# Fitting a minibinder to a plasmid stabilization protein

How can a small protein grip a surface that mixes oily side chains, charged groups and an exposed strand edge? It must cover the hydrophobic parts while finding partners for any polar atoms it buries. That is the problem posed by this target, a plasmid stabilization system protein from Alphaproteobacteria. All structures and binding outcomes here come from computer models, not measurements.

Target sequence: MTPKAVIFTPEALQDISDIYDWISSQGGAAIAASYLTRLESYCLCFDLLPERGSLRHDLRKGLRVTSFERRITLTSVVTQTEVIFVRLFRRGRDWEALVRTETD

Starting binder, 73 residues: QRTATQADVQLLAGDKRRIIFPGEPEIVIPRPPGMLLNKQAWRDEDDPSIIIVRDVRGEERRFDAERRTYLPQ

This is the structural model for those sequences.
Amino acid sequence: MTPKAVIFTPEALQDISDIYDWISSQGGAAIAASYLTRLESYCLCFDLLPERGSLRHDLRKGLRVTSFERRITLTSVVTQTEVIFVRLFRRGRDWEALVRTETD
Amino acid sequence: QRTATQADVQLLAGDKRRIIFPGEPEIVIPRPPGMLLNKQAWRDEDDPSIIIVRDVRGEERRFDAERRTYLPQ
């Protein structure tokens, strides 16, 4: 089995930057960096286990939704060679409404 | 003004990154210790052999693509 590449959209990268800033403002840079290191490791694990989470075709065809440490909702799509993280949302965001708006 | 706008960044096993500038072959670079997920990558305006990488917190490092090593900060 060949690992899939793990890709973040520009929007997902901005979401991660925003999550870093939020955690840093609440608990400091060291806590934020540690959290993001764990988040990155979690996302990399999709390279061999790409079909985690719940499939939410109602939001977007092929969209999968997972959570990390009950604090981050991750959305992704899987291709033959890639796992693409589309958006990440901090707990407390109405991510479902936001996804429906972006999908149209 | 920049000579390349942005690269696609892909996460690879072994803490490596695949950097793909439009119209160019991929470049595989290591992540230096302490750098978080890379958000942006572009070439230095004065020396295109230098790749500037920025992580999601805004920290930047300079990678010398000819020597295949990070420059000191």
């Amino acid at each position: 089995m060949t690992p899939k590449a793990v890709i973040f959209t520009p929007e997902a990268l901005q979401d991660i930057s925003d999550i870093y800033d939020w955690i840093s403002s609440q608990g400091g840079a060291a806590i934020a960096a540690s959290y993001l290191t764990r988040l990155e490791s979690y996302c990399l694990c999709f390279d061999l286990l790409p079909e985690r989470g719940s499939l939410r075709h109602d939001l977007r065809k092929g969209l999968r939704v997972t959570s990390f440490e009950r604090r981050i909702t991750l959305t992704s799509v899987v291709t033959q060679t890639e796992v693409i993280f589309v958006r990440l949302f901090r707990r407390g965001r109405d991510w479902e409404a936001l996804v429906r708006t972006e999908t149209d | 003004q920049r000579t390349a706008t942005q690269a696609d960044v892909q996460l690879l096993a072994g803490d490596k990154r695949r950097i793909i500038f439009p119209g160019e072959p991929e470049i595989v670079i290591p992540r230096p210790p302490g750098m978080l997920l890379n958000k942006q990558a572009w070439r230095d305006e004065d020396d295109p052999s230098i790749i500037i990488v920025r992580d999601v917190r805004g920290e930047e490092r300079r990678f010398d693509a000819e020597r295949r090593t990070y420059l000191p900060q």

Initially, binder L11 pairs its backbone with target V6, and binder R17 forms a salt bridge with target E40. The binder's loop residues L36, L37, K39, V56 and R57 lie against the target's helices. Each mutant is compared with the working design, the best so far. Mutations always refer to the binder.

## 1. L37->R + V56->M

Under L37->R + V56->M, the interface is predicted to become much weaker. Binder L37 packs against target F8, L13, I16 and E40, while V56 contacts target I16 and S17. The mutant has no reliable pose. A charge in a mostly oily patch could be responsible, as could the longer methionine.

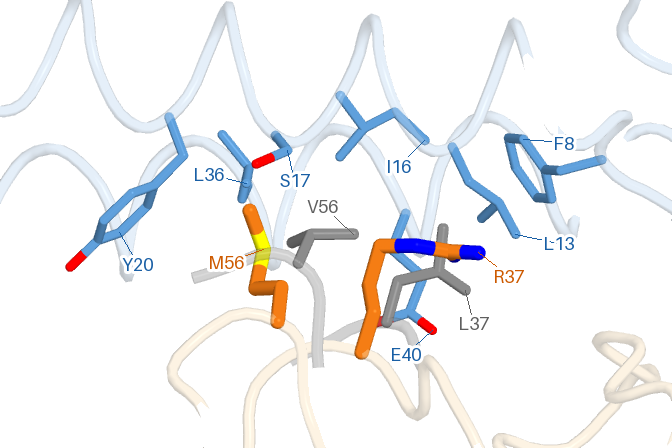
L37->R + V56->M near target F8, L13, I16 and S17, with old side chains gray, new ones orange and target residues blue. Here and below, any dashes link polar atoms that lie close in one sampled model; the discussion ignores those that don't recur across predictions.

## 2. L36->G + V56->E

L36->G + V56->E leaves a much weaker predicted binder, with no dependable placement. Glycine removes the side chain that covers target Y20, A33 and L36, and glutamate brings charge toward target I16. Either could be costly.

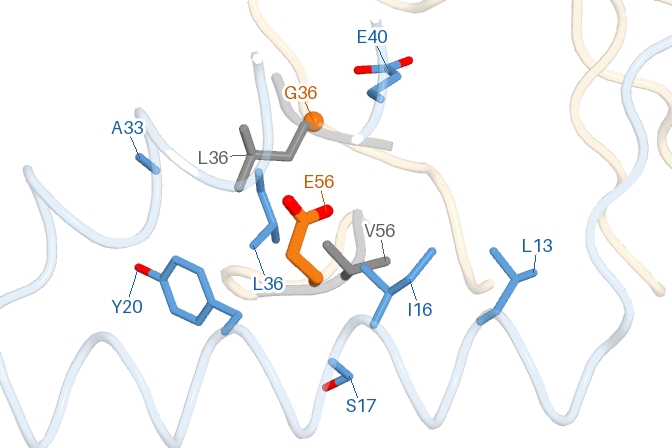
L36->G + V56->E near target I16, S17, Y20, A33 and L36.

## 3. R18->M

According to the prediction, R18->M makes the binder no better or worse at holding the target. This strand arginine only grazes target A5, and methionine makes no lasting contact, so little seems to be at stake. The working design keeps arginine.

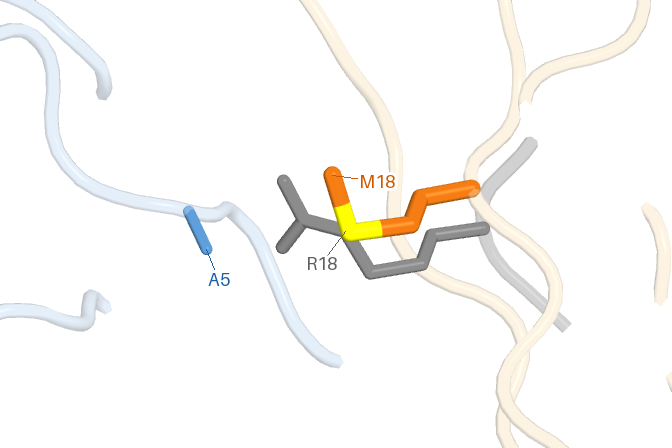
R18->M beside target A5.

## 4. L12->K

Per the model, L12->K probably enhances recognition of the target. Both side chains merely brush target L44 from a binder loop, so contacts do not explain the gain. Lysine may simply suit an exposed position. K12 enters the working design.

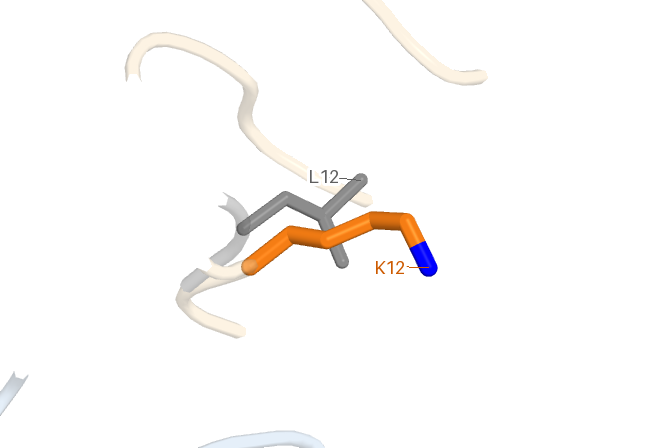
L12->K, with no target residue close enough to draw.

## 5. L11->I + V56->N

The computed verdict on L11->I + V56->N is strongly detrimental, and no convincing pose emerges. In the working design's model, binder L11 now only skims target A5 and V6. Isoleucine adds branching next to its backbone, while asparagine puts a polar amide where valine meets target I16. Their effects cannot be separated.

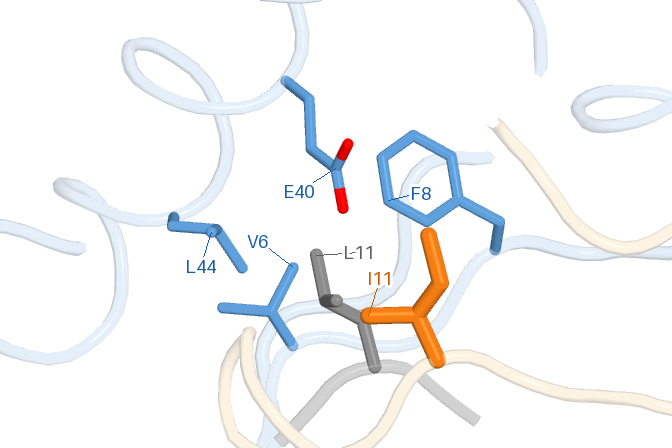
L11->I near target V6, F8, E40 and L44.

## 6. K39->E + V56->Y

With K39->E + V56->Y, the modelled complex seems far more loosely bound, and its pose is uncertain. Binder K39 hydrogen-bonds to target Q14, and glutamate reverses its charge. Tyrosine may also be too bulky for valine's place beside target I16 and S17.

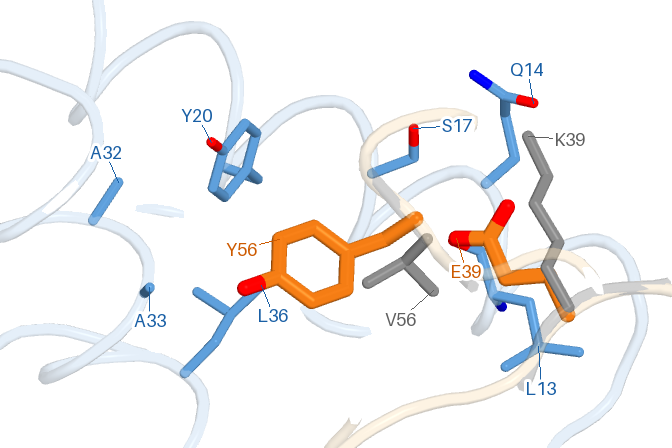
K39->E + V56->Y laid onto the earlier design's pose, near target L13, Q14, S17 and Y20.

## 7. L11->A

Under L11->A, the predicted interface becomes neither stronger nor weaker. Leucine's light touch on target A5 and V6 gives way to alanine's on V6 and L44. The larger side chain apparently contributes little in this design, though it is retained.

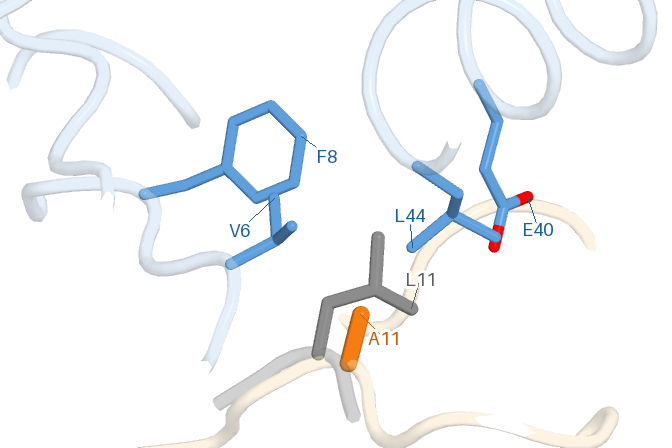
L11->A near target V6, F8, E40 and L44.

## 8. N38->Y

N38->Y leaves a weaker binder in the model. Asparagine and tyrosine both make only marginal contact with target L13 from this loop. The ring gains no evident packing, and the contacts leave the loss unexplained.

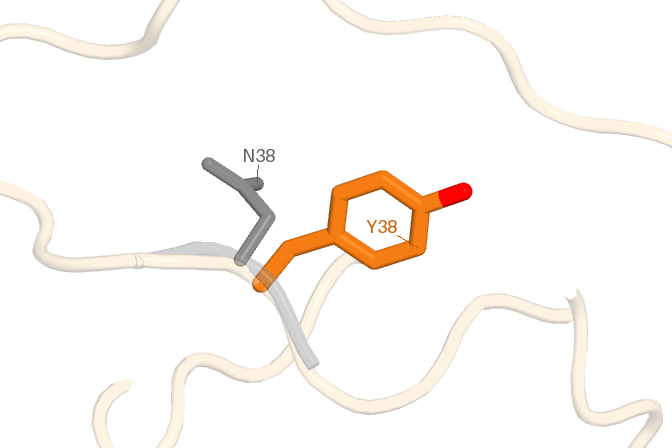
N38->Y, with no target residue near enough to show.

## 9. L11->T + K39->M

According to the prediction, L11->T + K39->M makes the binder much worse at holding the target, with no trustworthy pose. Methionine cannot supply lysine's hydrogen bond to target Q14, and threonine brings a branched, polar side chain near target V6. Neither mutation can be blamed alone.

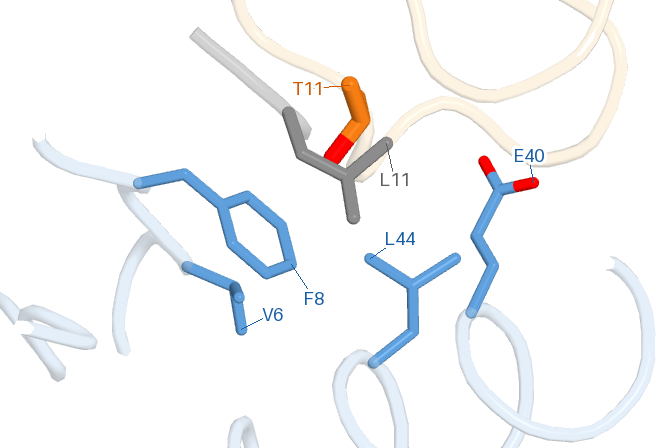
L11->T near target V6, F8, E40 and L44.

## 10. L37->Y

Per the model, L37->Y probably impairs recognition. Leucine here contacts target F8 and E40. Tyrosine also reaches target L13, I16 and L36, and hydrogen-bonds to the target backbone at L36 and E40. However, binder L36 loses its packing on target Y20, suggesting that the ring displaces its neighbor. Extra contacts need not mean a better fit.

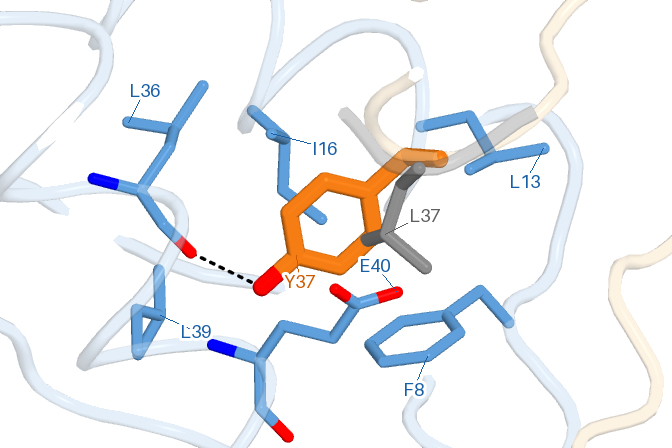
L37->Y among target F8, L13, I16, L36 and E40.

## 11. L11->Y + R18->I

L11->Y + R18->I is computed to be inconsequential. Binder Y11 makes the backbone hydrogen bond to target V6 and packs on V6, F8 and L44, while I18 gives up a faint contact with target A5. An aromatic ring evidently fits at position 11, but neither mutation is kept.

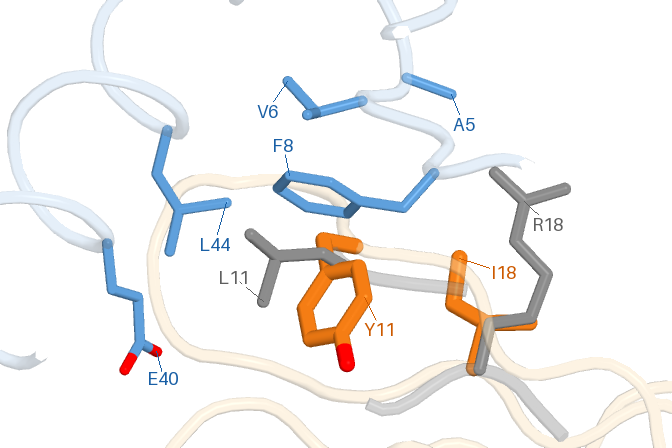
L11->Y + R18->I near target A5, V6, F8 and L44.

## 12. D8->S + N38->L

With D8->S + N38->L, the predicted complex seems more tightly bound. Strand position 8 has no steady target contact before or after, and position 38 still just grazes target L13. Removing a charge or making the loop more hydrophobic might help, but the contacts do not say which. Both join the working design.

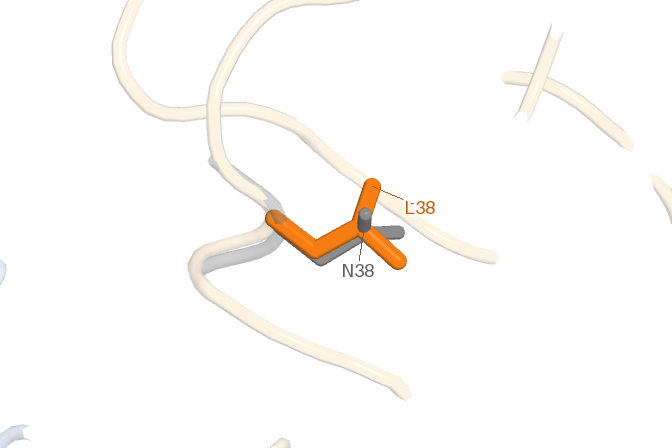
N38->L, with no target residue within drawing range.

## 13. Q10->N + L36->N

Under Q10->N + L36->N, the interface is expected to weaken. The shorter N10 scarcely reaches target I7, which glutamine packs against. Binder N36 leaves target Y20 and A33 and hydrogen-bonds to target T37 and E40. Binder L11 loses its backbone bond to target V6, and binder R31 its salt bridge to E40. The new polar contacts apparently fail to repay these losses.

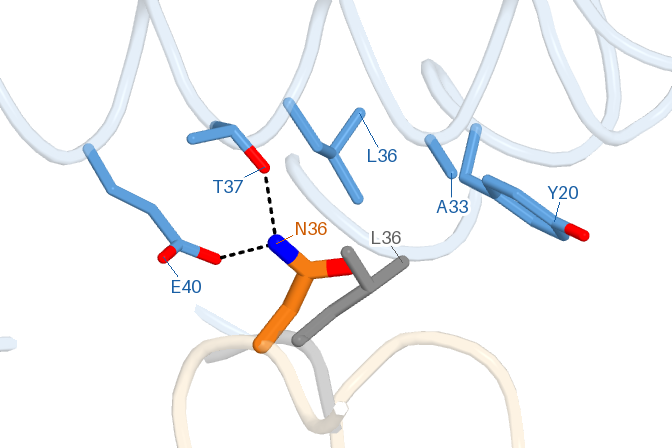
L36->N near target Y20, A33, L36, T37 and E40.

## 14. L11->T + L36->P

L11->T + L36->P leaves a weaker predicted binder. In this working design, L11 bonds to the backbone of target V6 and packs on V6, F8, E40 and L44; threonine keeps only F8. Proline abandons target Y20, A33 and L36, although binder R57 now reaches A33. Two thinned hydrophobic patches plausibly explain the decline.

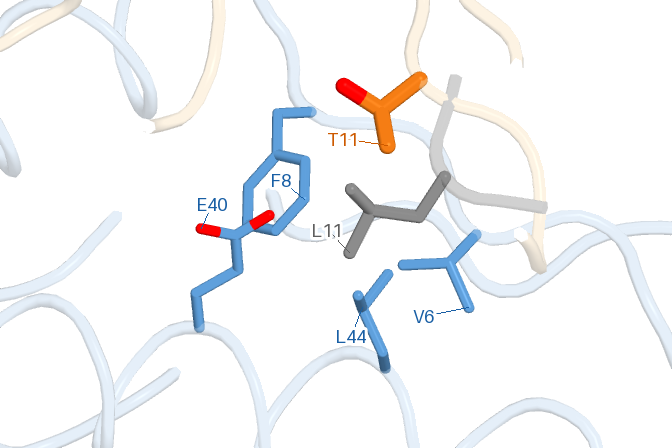
L11->T beside target V6, F8, E40 and L44.

## 15. Q10->F + V56->L

According to the prediction, Q10->F + V56->L makes the binder far worse at holding the target, and no clear pose forms. Binder V56 packs on target I16 and bonds through its backbone to S17. Even leucine may misfit there, though the new ring beside target I7 could equally be at fault.

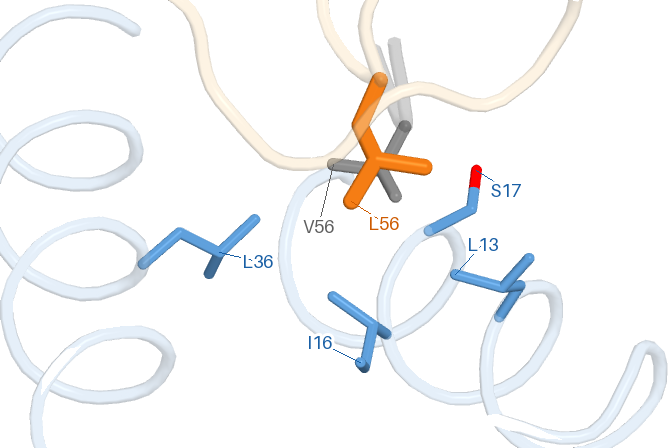
V56->L near target L13, I16, S17 and L36.

## 16. L37->V + K39->P

Per the model, L37->V + K39->P probably enhances recognition greatly. Valine trades target F8 and L13 for target L36 while keeping E40. Proline surrenders lysine's hydrogen bonds to target Q14 and S17, and hardly touches L13.

The binder also shifts. Its V9 gains a backbone bond with target F8 and packs on L13, and its Q6 meets target P10. Lost are binder R31's salt bridge, binder L36's contact with target Y20, and binder V56's bond to target S17. A smaller side chain and a stiffer loop may together permit better strand pairing. Both mutations enter the working design.

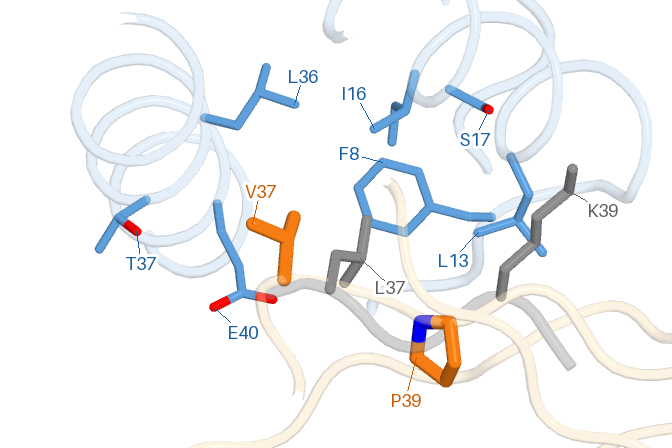
L37->V + K39->P near target F8, L13, S17, L36 and E40.

## 17. I20->V

The modelled verdict on I20->V is detrimental. Shortening this strand residue removes a slight contact with target I7, and binder L38 loses its backbone bond to target E40. The missing methyl group may help support the binding geometry.

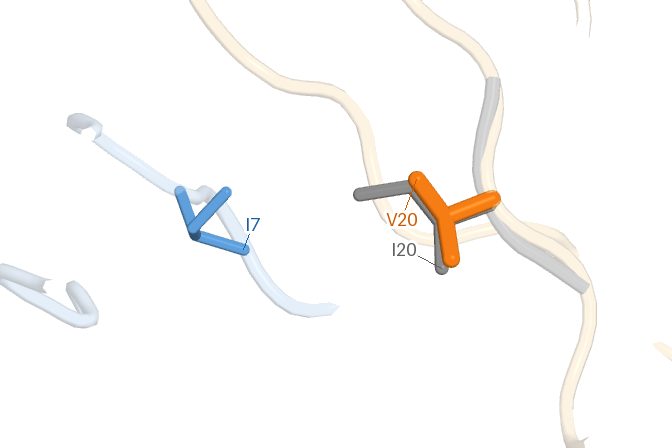
I20->V beside target I7.

## 18. S8->L + D46->N

With S8->L + D46->N, the computed complex seems more loosely bound. Leucine packs on target I7, T9 and P10, which serine only skims, while loop position 46 still has no steady contact. Binder I20 and V56 gain packing, but L11 loses target C43. Bulk at position 8 may nudge the paired strands, although D46->N could also contribute.

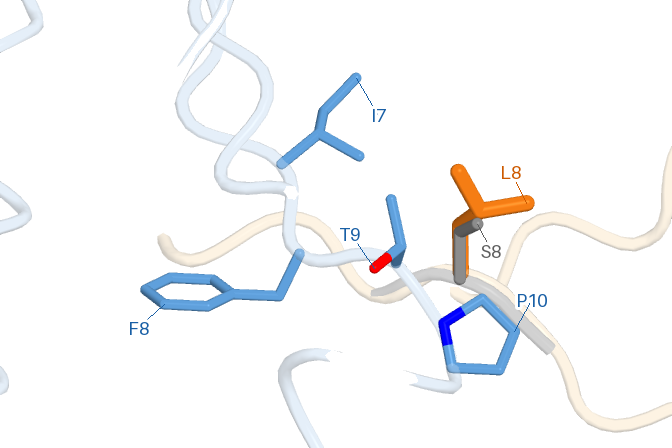
S8->L near target I7, F8, T9 and P10.

## 19. L11->A + I20->V

Under L11->A + I20->V, the interface is predicted to become much weaker, with no reliable pose. I20->V is already harmful alone. Binder L11 now packs on target V6, F8, E40, C43 and L44, so alanine probably removes more than it did in mutant 7. Tolerance can depend on the surrounding design.

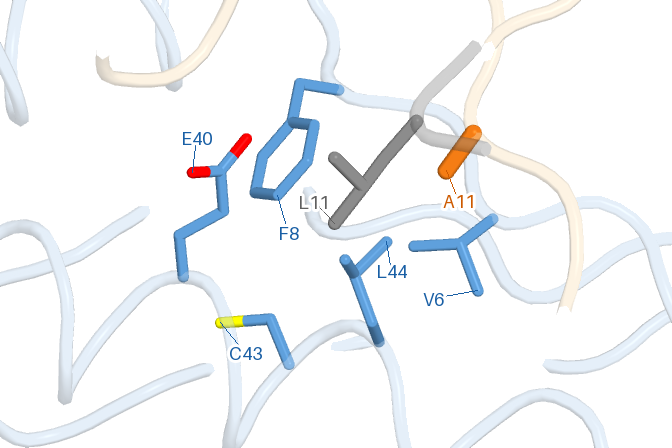
L11->A near target V6, F8, E40, C43 and L44.

## What this target wants

The best design is mutant 16, which carries D8->S + L12->K + L37->V + N38->L + K39->P. Its interface is modelled with confidence, and its predicted binding is far better than at the start.

Final sequence: QRTATQASVQLKAGDKRRIIFPGEPEIVIPRPPGMLVLPQAWRDEDDPSIIIVRDVRGEERRFDAERRTYLPQ

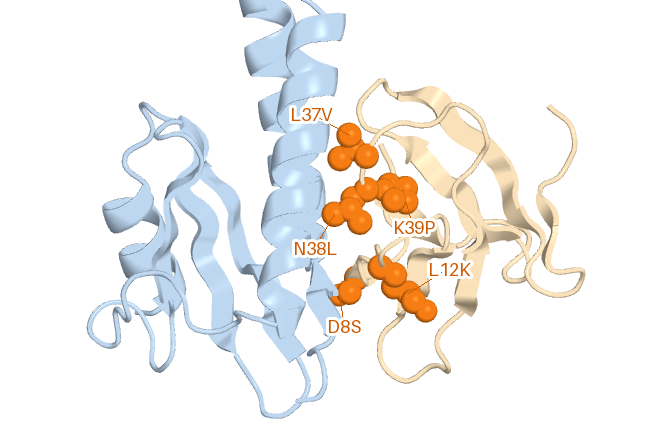
The final complex, with the target pale blue, the binder pale orange and side chains that differ from the start as orange spheres.

The predictions favor backbone pairing from binder V9 and L11 to target F8 and V6, with a sizable hydrophobic side chain at 11 and isoleucine at 20. Binder Q10 covers target A5 and I7, and binder R17 supplies a positive partner for target E40.

Against the helices, they favor compact V37 together with P39, flanking an L38 that packs on target F8 and L13. Binder Q40 hydrogen-bonds to target Q14. Binder L36 covers target A33, V56 covers I16 and Y20, and R57 also rests on Y20.

The models argue against tyrosine at binder positions 37 or 38. Every mutant replacing binder L36 or V56 also fares worse, although always with a second mutation, so keeping these hydrophobic residues is the cautious choice. Overall, the predictions reward a close fit along strand and helices more than added bulk.